A lysine in a loop near the end of the target's chain is the most distinctive residue of this site: a long, positively charged side chain that an antibody can meet with opposite charge, hydrogen bonds or the flat face of a ring. The target is a DUF4242 domain-containing protein from bacteria. The binder is an antibody Fv, with its heavy chain marked H: and its light chain L:. Residues without a prefix belong to the target. Numbering simply counts along each chain shown.

Every structure and every outcome here is computed by a structure prediction model, not measured in a laboratory.

Target: MHRYMVVRTFPAGALAGLDAAGKKAVNKCNSTHNVKWVYSYANADKTKTFCIYEGPNEQAIRDAAASNKIPVDDIIEIPVVLKPK

Starting binder: VH: DVQLQESGPSLVKPSQTLSLTCSVTGDSDGYNVWSWIRKFPGNRLEYMGYVNMLGIIYYNPSLKSRISITRDTSKNQYYLDLNSVTTEDTATYYCANNNGAYWGQGTLVTVSA VL: DIVLTQSPATLSVTPGNSVSLSCRASQSVDYIVHWYQQKSHESPRLLIKFASRRASGIPSRFSGSGSGTDFTLSINSVETEDFGMYFCQQDSPYYTTFGGGTKLEIK

Computed backbone of the complex, before any changes:
Amino acid sequence: MHRYMVVRTFPAGALAGLDAAGKKAVNKCNSTHNVKWVYSYANADKTKTFCIYEGPNEQAIRDAAASNKIPVDDIIEIPVVLKPK
Amino acid sequence: DVQLQESGPSLVKPSQTLSLTCSVTGDSDGYNVWSWIRKFPGNRLEYMGYVNMLGIIYYNPSLKSRISITRDTSKNQYYLDLNSVTTEDTATYYCANNNGAYWGQGTLVTVSA
Amino acid sequence: DIVLTQSPATLSVTPGNSVSLSCRASQSVDYIVHWYQQKSHESPRLLIKFASRRASGIPSRFSGSGSGTDFTLSINSVETEDFGMYFCQQDSPYYTTFGGGTKLEIK
């Protein structure tokens, strides 16, 4: 299992309907690809997201995104954690 | 498994709105994208649009001024409205999941005066 | 937007022979192409997802290949049950379309 950051761009308002049911469905879909959504950061209007995933390889991350119909701008493997302390 | 069932009128008059419902039953977890597709006489398929569980919606640009896709997640139902229909909208209408692993049986809608 | 061109429009084949069906995209769709079979009076049946992955329960005589703009569905040793329509679909976010179809018929 490896850690990836996925960069995504959305039209304005695209994520307004995201709710608990939608998150559950995304997590279930991701699990069929052996992919785990850990958390995301987004800009204020949620048109740009930076999402942290765990998965077996980059292809699994792409397949999960395709199955969910969400965009991918870039996938970057990020195995190193840099802490301030 | 997942079962999809289209329901709605089989006959619609020109200029009216065609309204269809897709009811989803069974183990639908993990299937996030719900689509409407139609097959015209002559075996041409047209992708009409989808809604995913994030609330993202796509409409085919050729239909964009006339189409609305909505959902009720509490009923696990997905709705298609197509406004201002003409006889050229006569087709078999399907709902399907992402990647098309499951399709409804289809419902023939005839647009006729 | 993205146009998928399927060729040939009709393909006549004797059972037992092998065929290849083409789907060409007007711009790159990466690997996100699916193939469907539709027989008369039936709903479409998913054959291949993500260009090359057979769907569950699909016989091994069906295979898919390609990426970018050019995609191929291959059927080795066509059986009588294989006759019908074949469609490709590109399935990218915000730009989902079907090809015009290829009719596979008995020669």
């Amino acid at each position: 299992m490896h850690r990836y950051m996925v960069v995504r761009t959305f039209p304005a308002g695209a994520l307004a309907g995201l709710d608990a049911a939608g998150k559950k469905a995304v997590n279930k879909c991701n699990s069929t690809h052996n992919v785990k959504w850990v958390y995301s950061y987004a800009n204020a209007d949620k048109t740009k997201t930076f999402c942290i995933y765990e998965g077996p390889n980059e292809q699994a991350i792409r397949d999960a995104a395709a199955s969910n119909k969400i965009p991918v701008d870039d996938i970057i493997e990020i195995p190193v954690v840099l802490k301030p302390k | 498994d997942v079962q999809l069932q289209e329901s709605g009128p089989s006959l619609v008059k020109p200029s009216q709105t065609l309204s269809l419902t897709c009811s989803v039953t069974g183990d639908s977890d993990g299937y996030n994208v719900w689509s409407w597709i139609r097959k015209f006489p002559g075996n041409r398929l047209e992708y009409m649009g989808y809604v995913n569980m994030l609330g993202i919606i796509y409409y085919n640009p050729s239909l964009k001024s006339r189409i609305s896709i909505t959902r009720d997640t509490s009923k696990n139902q997905y709705y298609l409205d197509l406004n201002s229909v003409t006889t050229e909208d006569t087709a078999t209408y399907y709902c399907a999941n992402n990647n098309g692993a499951y399709w409804g049986q289809g419902t023939l809608v005839t647009v006729s005066a | 937007d993205i146009v998928l061109t399927q060729s040939p429009a009709t393909l006549s084949v004797t059972p037992g022979n092998s065929v290849s069906l083409s789907c060409r995209a007007s711009q790159s769709v990466d690997y996100i192409v699916h193939w469907y079979q539709q027989k008369s009076h039936e709903s479409p049946r998913l054959l291949i997802k993500f260009a090359s992955r057979r769907a569950s329960g699909i016989p091994s005589r069906f295979s898919g290949s390609g990426s970018g703009t050019d995609f191929t569905l291959s059927i080795n040793s066509v059986e009588t049950e294989d006759f019908g329509m074949y469609f490709c679909q590109q399935d990218s976010p915000y730009y989902t379309t079907f090809g015009g179809g290829t009719k596979l018929e008995i020669k």

The lysine is K69. Around it lie helix residues such as A25, D63, A66 and N68, and loop residues such as L18, I70 and P71. In each trial, replacements are made on the template, the best-ranked design so far.

## Trial 1: CDR-L3

If we introduced L:S92Q, should we expect the binder to improve?

No, the prediction shows no meaningful change, and the template keeps its serine. In the model, L:S92 reaches K69 through a backbone hydrogen bond, and L:Q92 makes the same bond. Since the backbone does the work, the longer polar side chain probably has little to add.

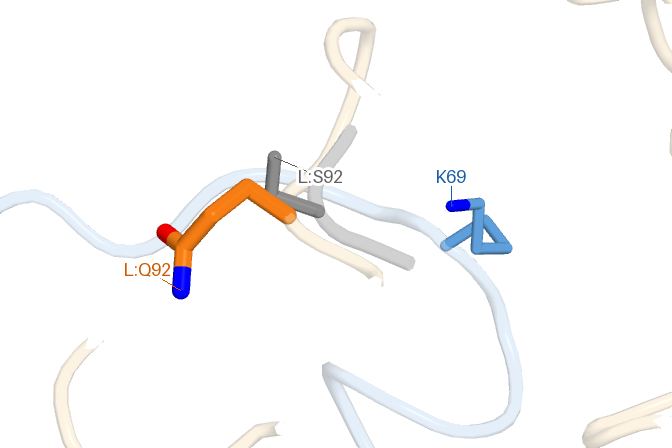
Close-up of L:S92Q, with the old side chain in gray, the new one in orange and the target's K69 in blue. Only one of the repeated predictions is pictured each time, with dashes for its possible hydrogen bonds; some don't hold up in repeat predictions, and the text doesn't count them.

## Trial 2: CDR-H1, CDR-H2 and CDR-L3

Evaluate H:N32T, H:I56L and L:Y94W together: better binder, worse binder, or equivalent?

Better binder, by prediction, and all three replacements enter the template. H:N32 hydrogen-bonds to N68 and to the backbone of A25; H:T32 keeps the N68 bond and adds packing on V26 and N68. H:L56 stays against F10 and A14, as H:I56 did. L:W94 keeps P71 but gives up P11. A small side chain with a methyl group plausibly suits the helix surface at A25 and V26, though the trial can't separate the three.

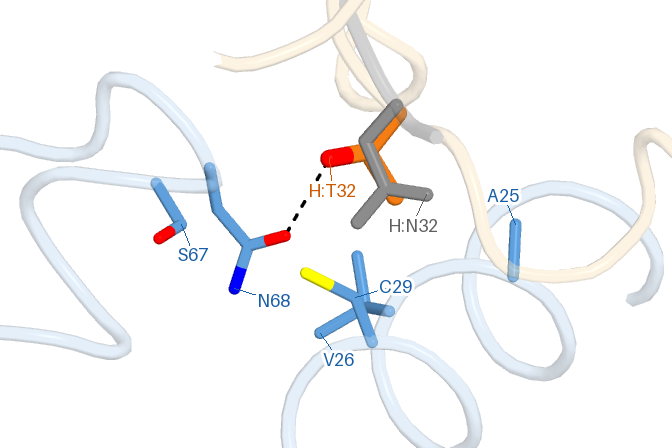
Close-up of H:N32T, with A25, V26, C29, S67 and N68 of the target.

## Trial 3: all three heavy-chain loops

Would H:Y31R, H:L54F and H:N99Y hurt how this binder sticks to the target?

No, together they are predicted to help, and the template takes on all three. H:Y31 makes only marginal contact with A25, whereas H:R31 forms a salt bridge with D19 and packs on A21. H:L54 rests on L18 and I70; H:F54 also covers L15 and V26. H:Y99 keeps the hydrogen bond to S67 and packs there too. Opposite charge at D19 and a larger nonpolar surface at L15 and L18 are likely contributors, but their shares are unknown.

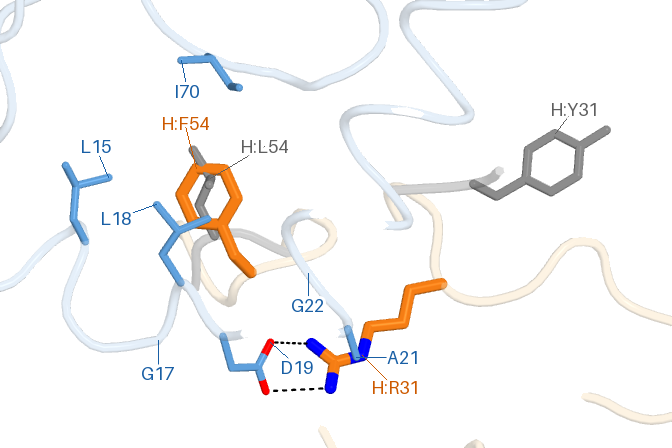
Close-up of H:L54F and H:Y31R, with L15, G17, L18, D19, A21, G22 and I70 of the target.

## Trial 4: CDR-H2 and CDR-L1

If we introduced H:M53L, H:F54W and L:I32V, should we expect the binder to improve?

No, expect a large decline, according to the model; the template is unchanged. H:W54 touches the same four residues as H:F54, and L:V32 still packs on A66. H:L53, however, keeps A25 and loses V26 and N68, while H:R31 loses both D19 and A21. The bulkier tryptophan may fit less easily than phenylalanine, but the group can't show which replacement matters most.

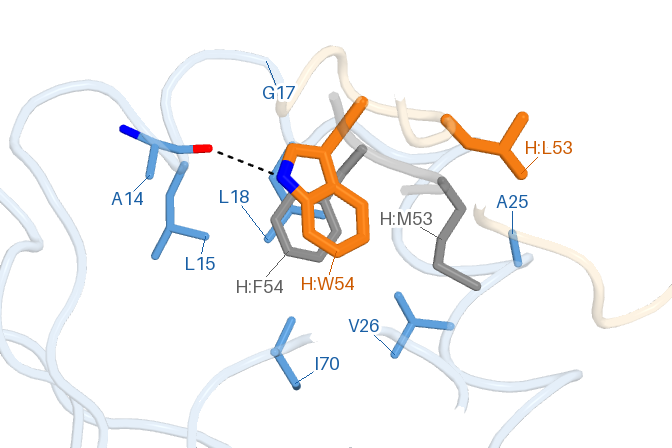
Close-up of H:F54W and H:M53L, with A14, L15, G17, L18, A25, V26 and I70 of the target.

## Trial 5: CDR-L3

Evaluate L:D91L, L:S92G and L:T96I together: better binder, worse binder, or equivalent?

Worse binder, the model predicts, so the template stays. L:D91 holds K69 in a salt bridge and L:T96 hydrogen-bonds to it. L:L91 can only pack on the lysine, L:I96 merely grazes it, and L:G92 makes no lasting contact. Swapping charge and polarity for greasy side chains probably leaves the lysine's positive charge poorly answered.

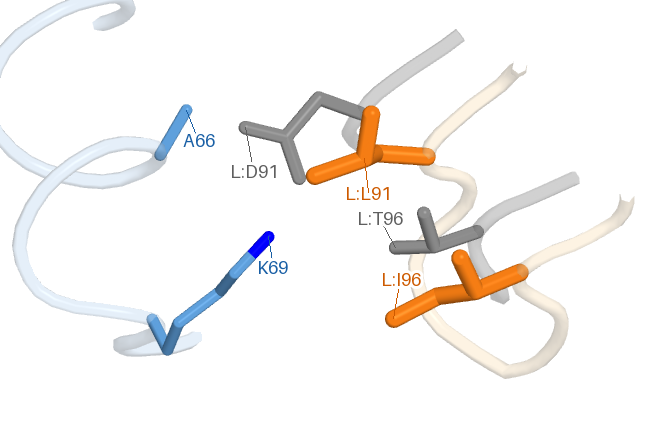
Close-up of L:D91L and L:T96I, with A66 and K69 of the target.

## Trial 6: CDR-L2

Would L:A51K hurt how this binder sticks to the target?

No, likely no real effect, the prediction says, and the template keeps its alanine. Neither L:A51 nor L:K51 makes a steady contact with the target. A side chain that meets nothing has little to gain or lose at the interface, even when it acquires a charge.

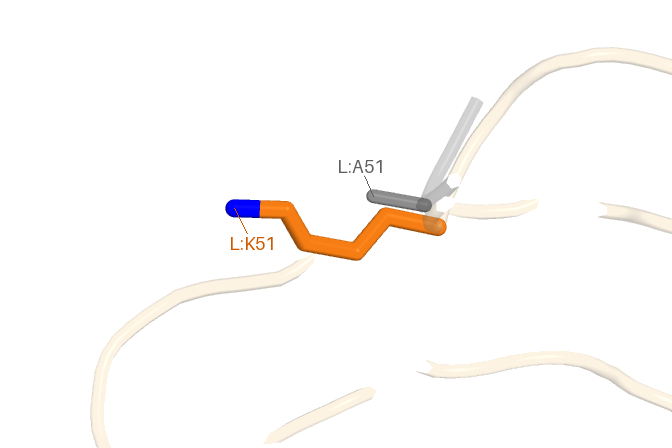
Close-up of L:A51K, where no target residue is close enough to be drawn.

## Trial 7: the three light-chain loops

If we introduced L:Y31Q, L:R53K and L:T96W, should we expect the binder to improve?

No, expect a decline, in the model's estimate; the template is retained. L:Q31 still packs on Q59, as L:Y31 does, and L:K53 even gains a salt bridge with D63, where L:R53 has only slight contact. L:W96, by contrast, packs on K69 without the hydrogen bond L:T96 makes. That lost polar contact may contribute, though the three changes remain entangled.

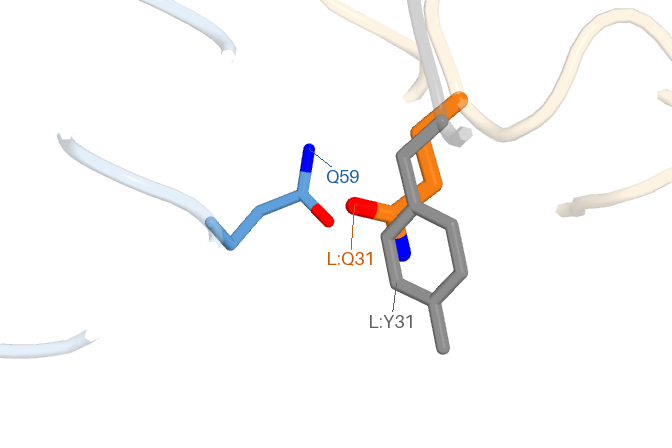
Close-up of L:Y31Q, with Q59 of the target.

## Trial 8: CDR-H2, CDR-L1 and CDR-L2

Evaluate H:F54L, L:D30E and L:F50P together: better binder, worse binder, or equivalent?

A much worse binder is predicted, and the template stands. H:L54 keeps L18 and I70 but drops L15 and V26. L:D30 has a salt bridge with R62 and a backbone hydrogen bond to Q59; L:E30 has neither. L:F50 packs on H33 and D63, while L:P50 reaches nothing. The decline fits this broad loss of contact, with no single culprit identified.

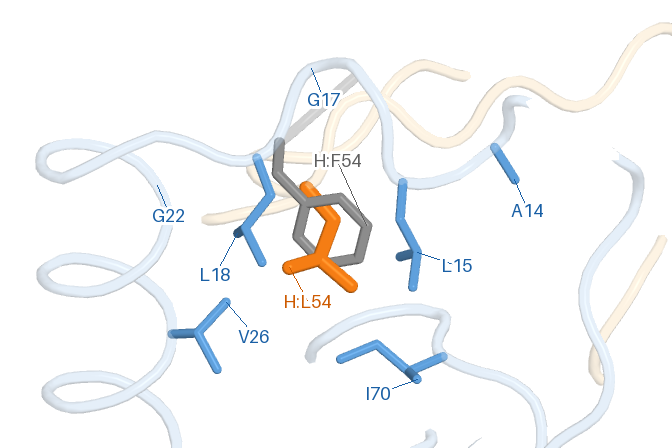
Close-up of H:F54L, with A14, L15, G17, L18, G22, V26 and I70 of the target.

## Trial 9: CDR-H3

Would H:N98D hurt how this binder sticks to the target?

Yes, it's predicted to hurt badly, and here one replacement acts alone. The template keeps H:N98. Neither side chain has a steady target contact, so the position's own contacts don't explain the result. The changes appear elsewhere: H:R31 loses D19 and A21, and H:Y50 loses its hydrogen bond to the backbone of K69. An added negative charge may disturb the surrounding arrangement, but that is only an inference.

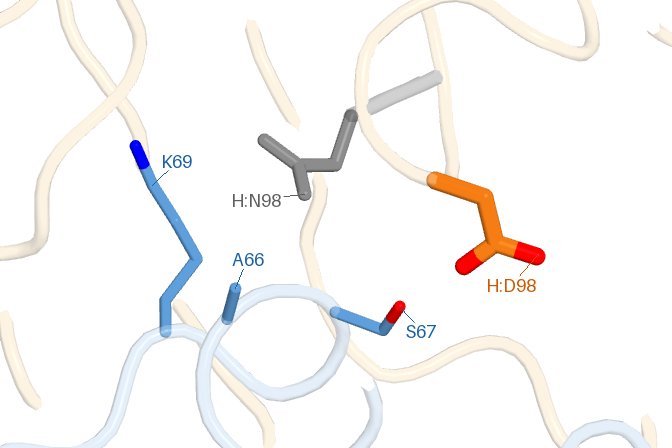
Close-up of H:N98D, with A66, S67 and K69 of the target.

## Trial 10: CDR-H2, CDR-H3 and CDR-L1

If we introduced H:F54L, H:Y99V and L:Y31F, should we expect the binder to improve?

No, a steep decline is expected from the model, and the template is kept. H:L54 loses V26, though it still covers L15, L18 and I70. H:Y99 packs on and hydrogen-bonds to S67; H:V99 hardly meets it. L:F31 packs on Q59 just as L:Y31 does. The smaller heavy-chain side chains plausibly leave less contact surface, but the trial doesn't divide the blame.

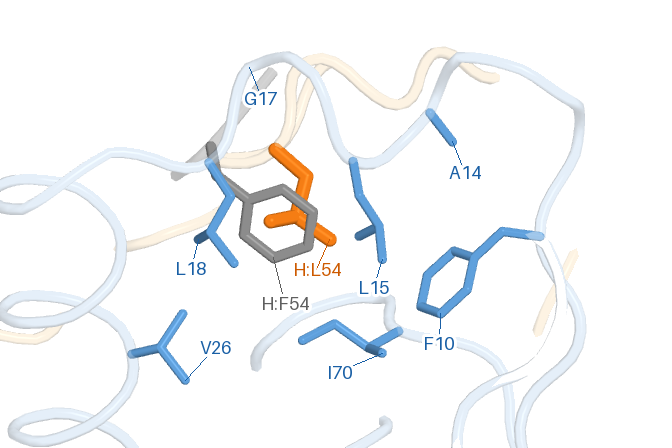
Close-up of H:F54L, with F10, A14, L15, G17, L18, V26 and I70 of the target.

## Trial 11: CDR-L1

Evaluate L:Y31S: better binder, worse binder, or equivalent?

Better binder, by prediction, and L:S31 joins the template. This single replacement shrinks the side chain: L:Y31 packs on Q59, while L:S31 only brushes it. The hydrogen bond from H:Y99 to S67 also disappears. Contacts are lost, not gained, so they don't explain the improvement.

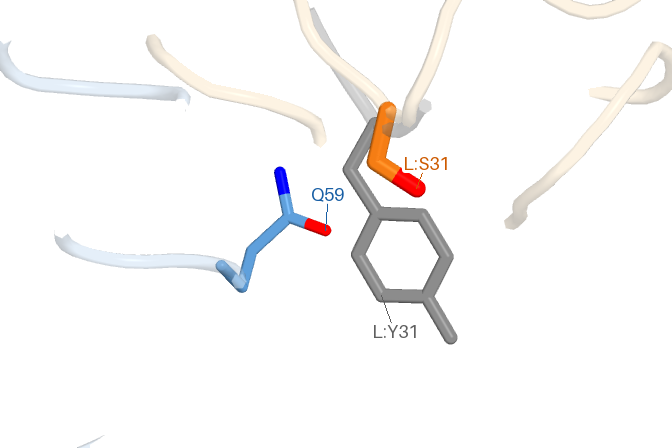
Close-up of L:Y31S, with Q59 of the target.

## Trial 12: CDR-H1, CDR-L2 and CDR-L3

Would H:V33D, L:R53L and L:D91Y hurt how this binder sticks to the target?

Yes, severely, the model predicts, and the template is unaltered. There, H:V33 packs on N68 and K69, L:R53 pairs with D63 and hydrogen-bonds to H33, and L:D91 pairs with K69. With the replacements, the model can't place the binder reliably, so no new contacts can be read. Removing two charged partners at once is a plausible cause.

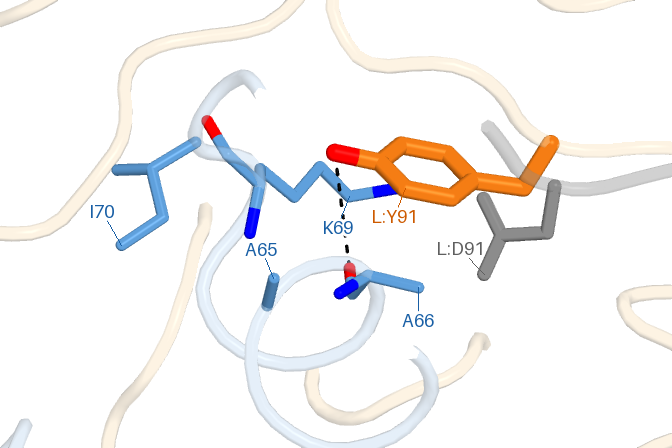
Close-up of L:D91Y, with A65, A66, K69 and I70 of the target.

## Trial 13: CDR-H3 and CDR-L2

If we introduced H:N98D, L:F50Q and L:R53F, should we expect the binder to improve?

No, expect a large decline, on the model's reckoning; the template remains. H:D98 does gain a salt bridge with K69. Yet L:F53 loses both H33 and D63, and L:Q50 has only faint contact where L:F50 packs. One new charge pair apparently doesn't make up for losses across the light chain.

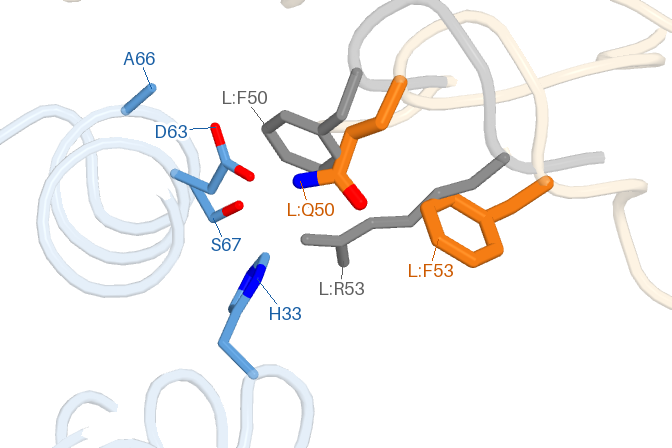
Close-up of L:F50Q and L:R53F, with H33, D63, A66 and S67 of the target.

## Trial 14: CDR-H1, CDR-H2 and CDR-L2

Evaluate H:R31T, H:N52W and L:F50W together: better binder, worse binder, or equivalent?

Much worse binder, as modelled, so the template holds. H:W52 packs widely, on F10, A14, L15 and I70, and still hydrogen-bonds to backbone at N68 and K69. But the binder shifts on the target, H:T31 loses the D19 salt bridge, and H:M53 leaves A25. Tryptophan's bulk may force that shift, so extra contact in one place needn't mean a better fit overall.

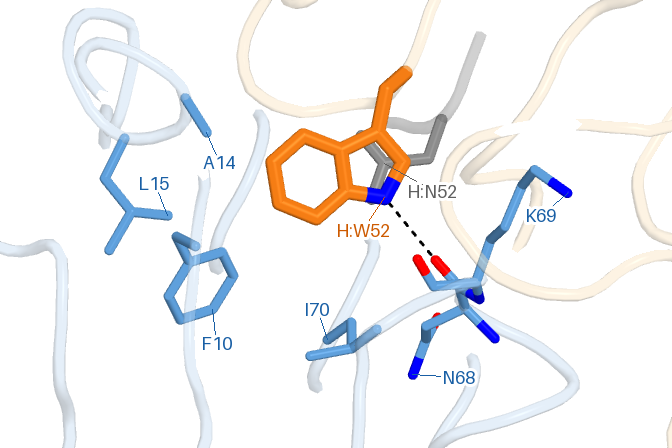
Close-up of H:N52W, with F10, A14, L15, N68, K69 and I70 of the target.

## Trial 15: CDR-H2, CDR-L1 and CDR-L3

Would H:F54L, L:I32L and L:W94H hurt how this binder sticks to the target?

Yes, a large loss is predicted, and the template goes on as before. H:L54 gives up L15, L:L32 has weaker contact with A66 than L:I32 and loses R62, and L:H94 no longer reaches P71. Less nonpolar contact across both chains is a reasonable explanation for the group, not for any one member.

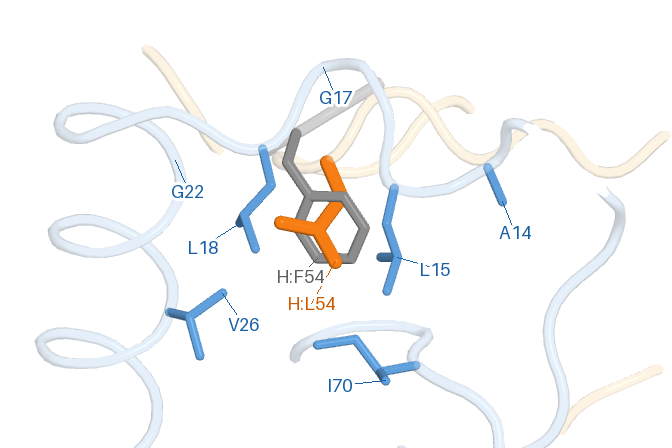
Close-up of H:F54L, with A14, L15, G17, L18, G22, V26 and I70 of the target.

## Trial 16: CDR-H2, CDR-L1 and CDR-L2

If we introduced H:N52E, L:D30Y and L:F50Y, should we expect the binder to improve?

No, expect a severe decline, the prediction says, with the template untouched. H:N52 hydrogen-bonds to the backbone of N68, L:D30 pairs with R62, and L:F50 packs on H33 and D63. The model finds no dependable placement for the new version, so its contacts are unknown. Losing the negative charge opposite R62 may be part of the problem.

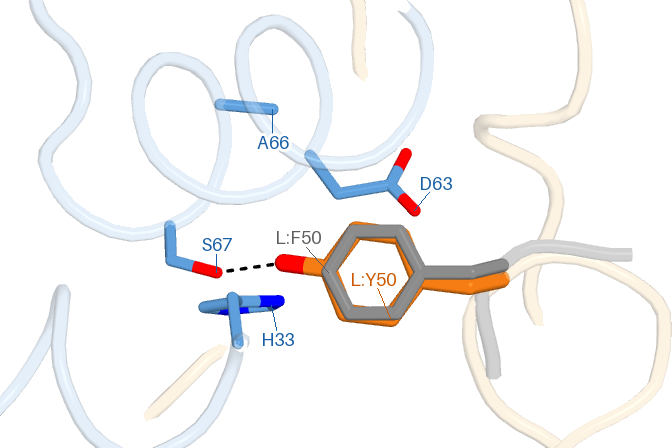
Close-up of L:F50Y, with H33, D63, A66 and S67 of the target.

## Trial 17: CDR-H1 and CDR-H2

Evaluate H:R31A, H:V33H and H:F54Y together: better binder, worse binder, or equivalent?

A far worse binder, by prediction; the template is not replaced. H:A31 can't pair with D19. H:H33 gains a hydrogen bond to the backbone of S67 but loses N68. H:Y54 reaches F10 and loses V26. Losing the arginine's charge opposite D19 is a likely contributor, though not an isolated one.

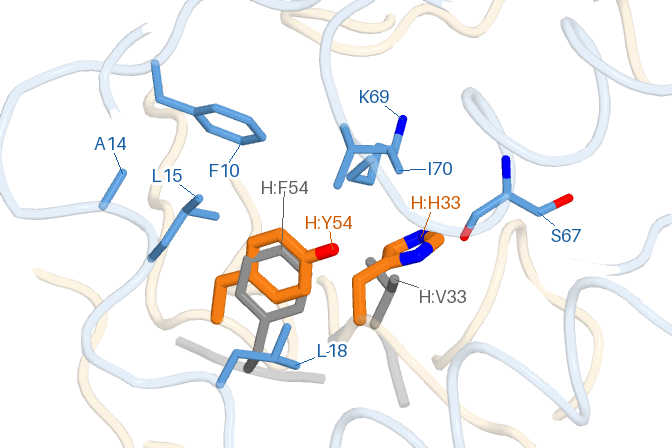
Close-up of H:F54Y and H:V33H, with F10, A14, L15, L18, S67, K69 and I70 of the target.

## Trial 18: CDR-H2, CDR-H3 and CDR-L1

Would H:F54D, H:Y99M and L:D30V hurt how this binder sticks to the target?

Yes, it's predicted to hurt greatly, and the template survives intact. H:F54 lies among L15, L18, V26 and I70, L:D30 pairs with R62, and H:Y99 has no steady contact. The altered binder can't be positioned with confidence. A charged aspartate is a poor match for that nonpolar patch, which probably contributes.

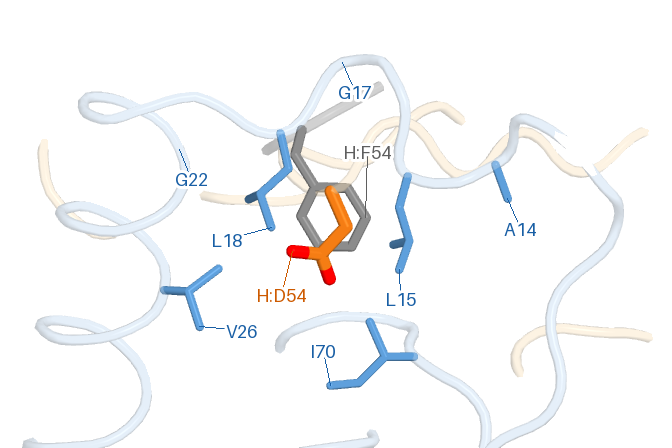
Close-up of H:F54D, with A14, L15, G17, L18, G22, V26 and I70 of the target.

## What this target wants

The best design is the template completed in trial 11, predicted to be far better than the starting binder.

Final binder: VH: DVQLQESGPSLVKPSQTLSLTCSVTGDSDGRTVWSWIRKFPGNRLEYMGYVNMFGLIYYNPSLKSRISITRDTSKNQYYLDLNSVTTEDTATYYCANNYGAYWGQGTLVTVSA VL: DIVLTQSPATLSVTPGNSVSLSCRASQSVDSIVHWYQQKSHESPRLLIKFASRRASGIPSRFSGSGSGTDFTLSINSVETEDFGMYFCQQDSPWYTTFGGGTKLEIK

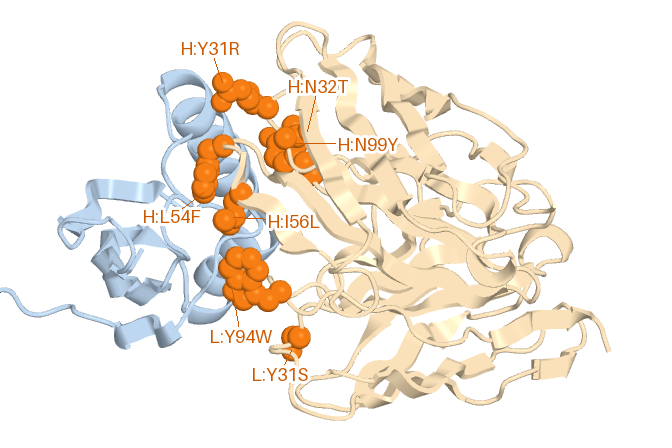
The whole final complex, with the target in pale blue, the binder in pale orange and the side chains that differ from the start as orange spheres.

The predictions favor a nonpolar heavy-chain patch flanked by matched charges. At H:54, phenylalanine covers L15, L18, V26 and I70; leucine, tryptophan, tyrosine and aspartate all appear in declining groups, never alone. H:M53 and H:L56 extend that patch over A25, V26, F10 and A14.

For charge, the predictions favor arginine at H:31 facing D19, aspartate at L:30 facing R62, arginine at L:53 facing D63, and aspartate at L:91 facing K69. Every group that removes one of these declines, although lysine at L:53 still pairs with D63. Threonine at L:96 adds a polar contact to K69, and asparagine at H:52 holds the backbone of N68. Phenylalanine at L:50 is also worth keeping: proline, glutamine, tryptophan and tyrosine all occur in groups that fall sharply.

The clearest lessons come from replacements tested alone. H:N98D is predicted to be very harmful, and L:Y31S helpful, for reasons the contacts don't reveal. L:S92Q and L:A51K look neutral, so those positions seem tolerant of these changes. Avoid greasy side chains in place of the charged partners, avoid a charge in the nonpolar patch, and don't assume that more contact at one position means a better binder.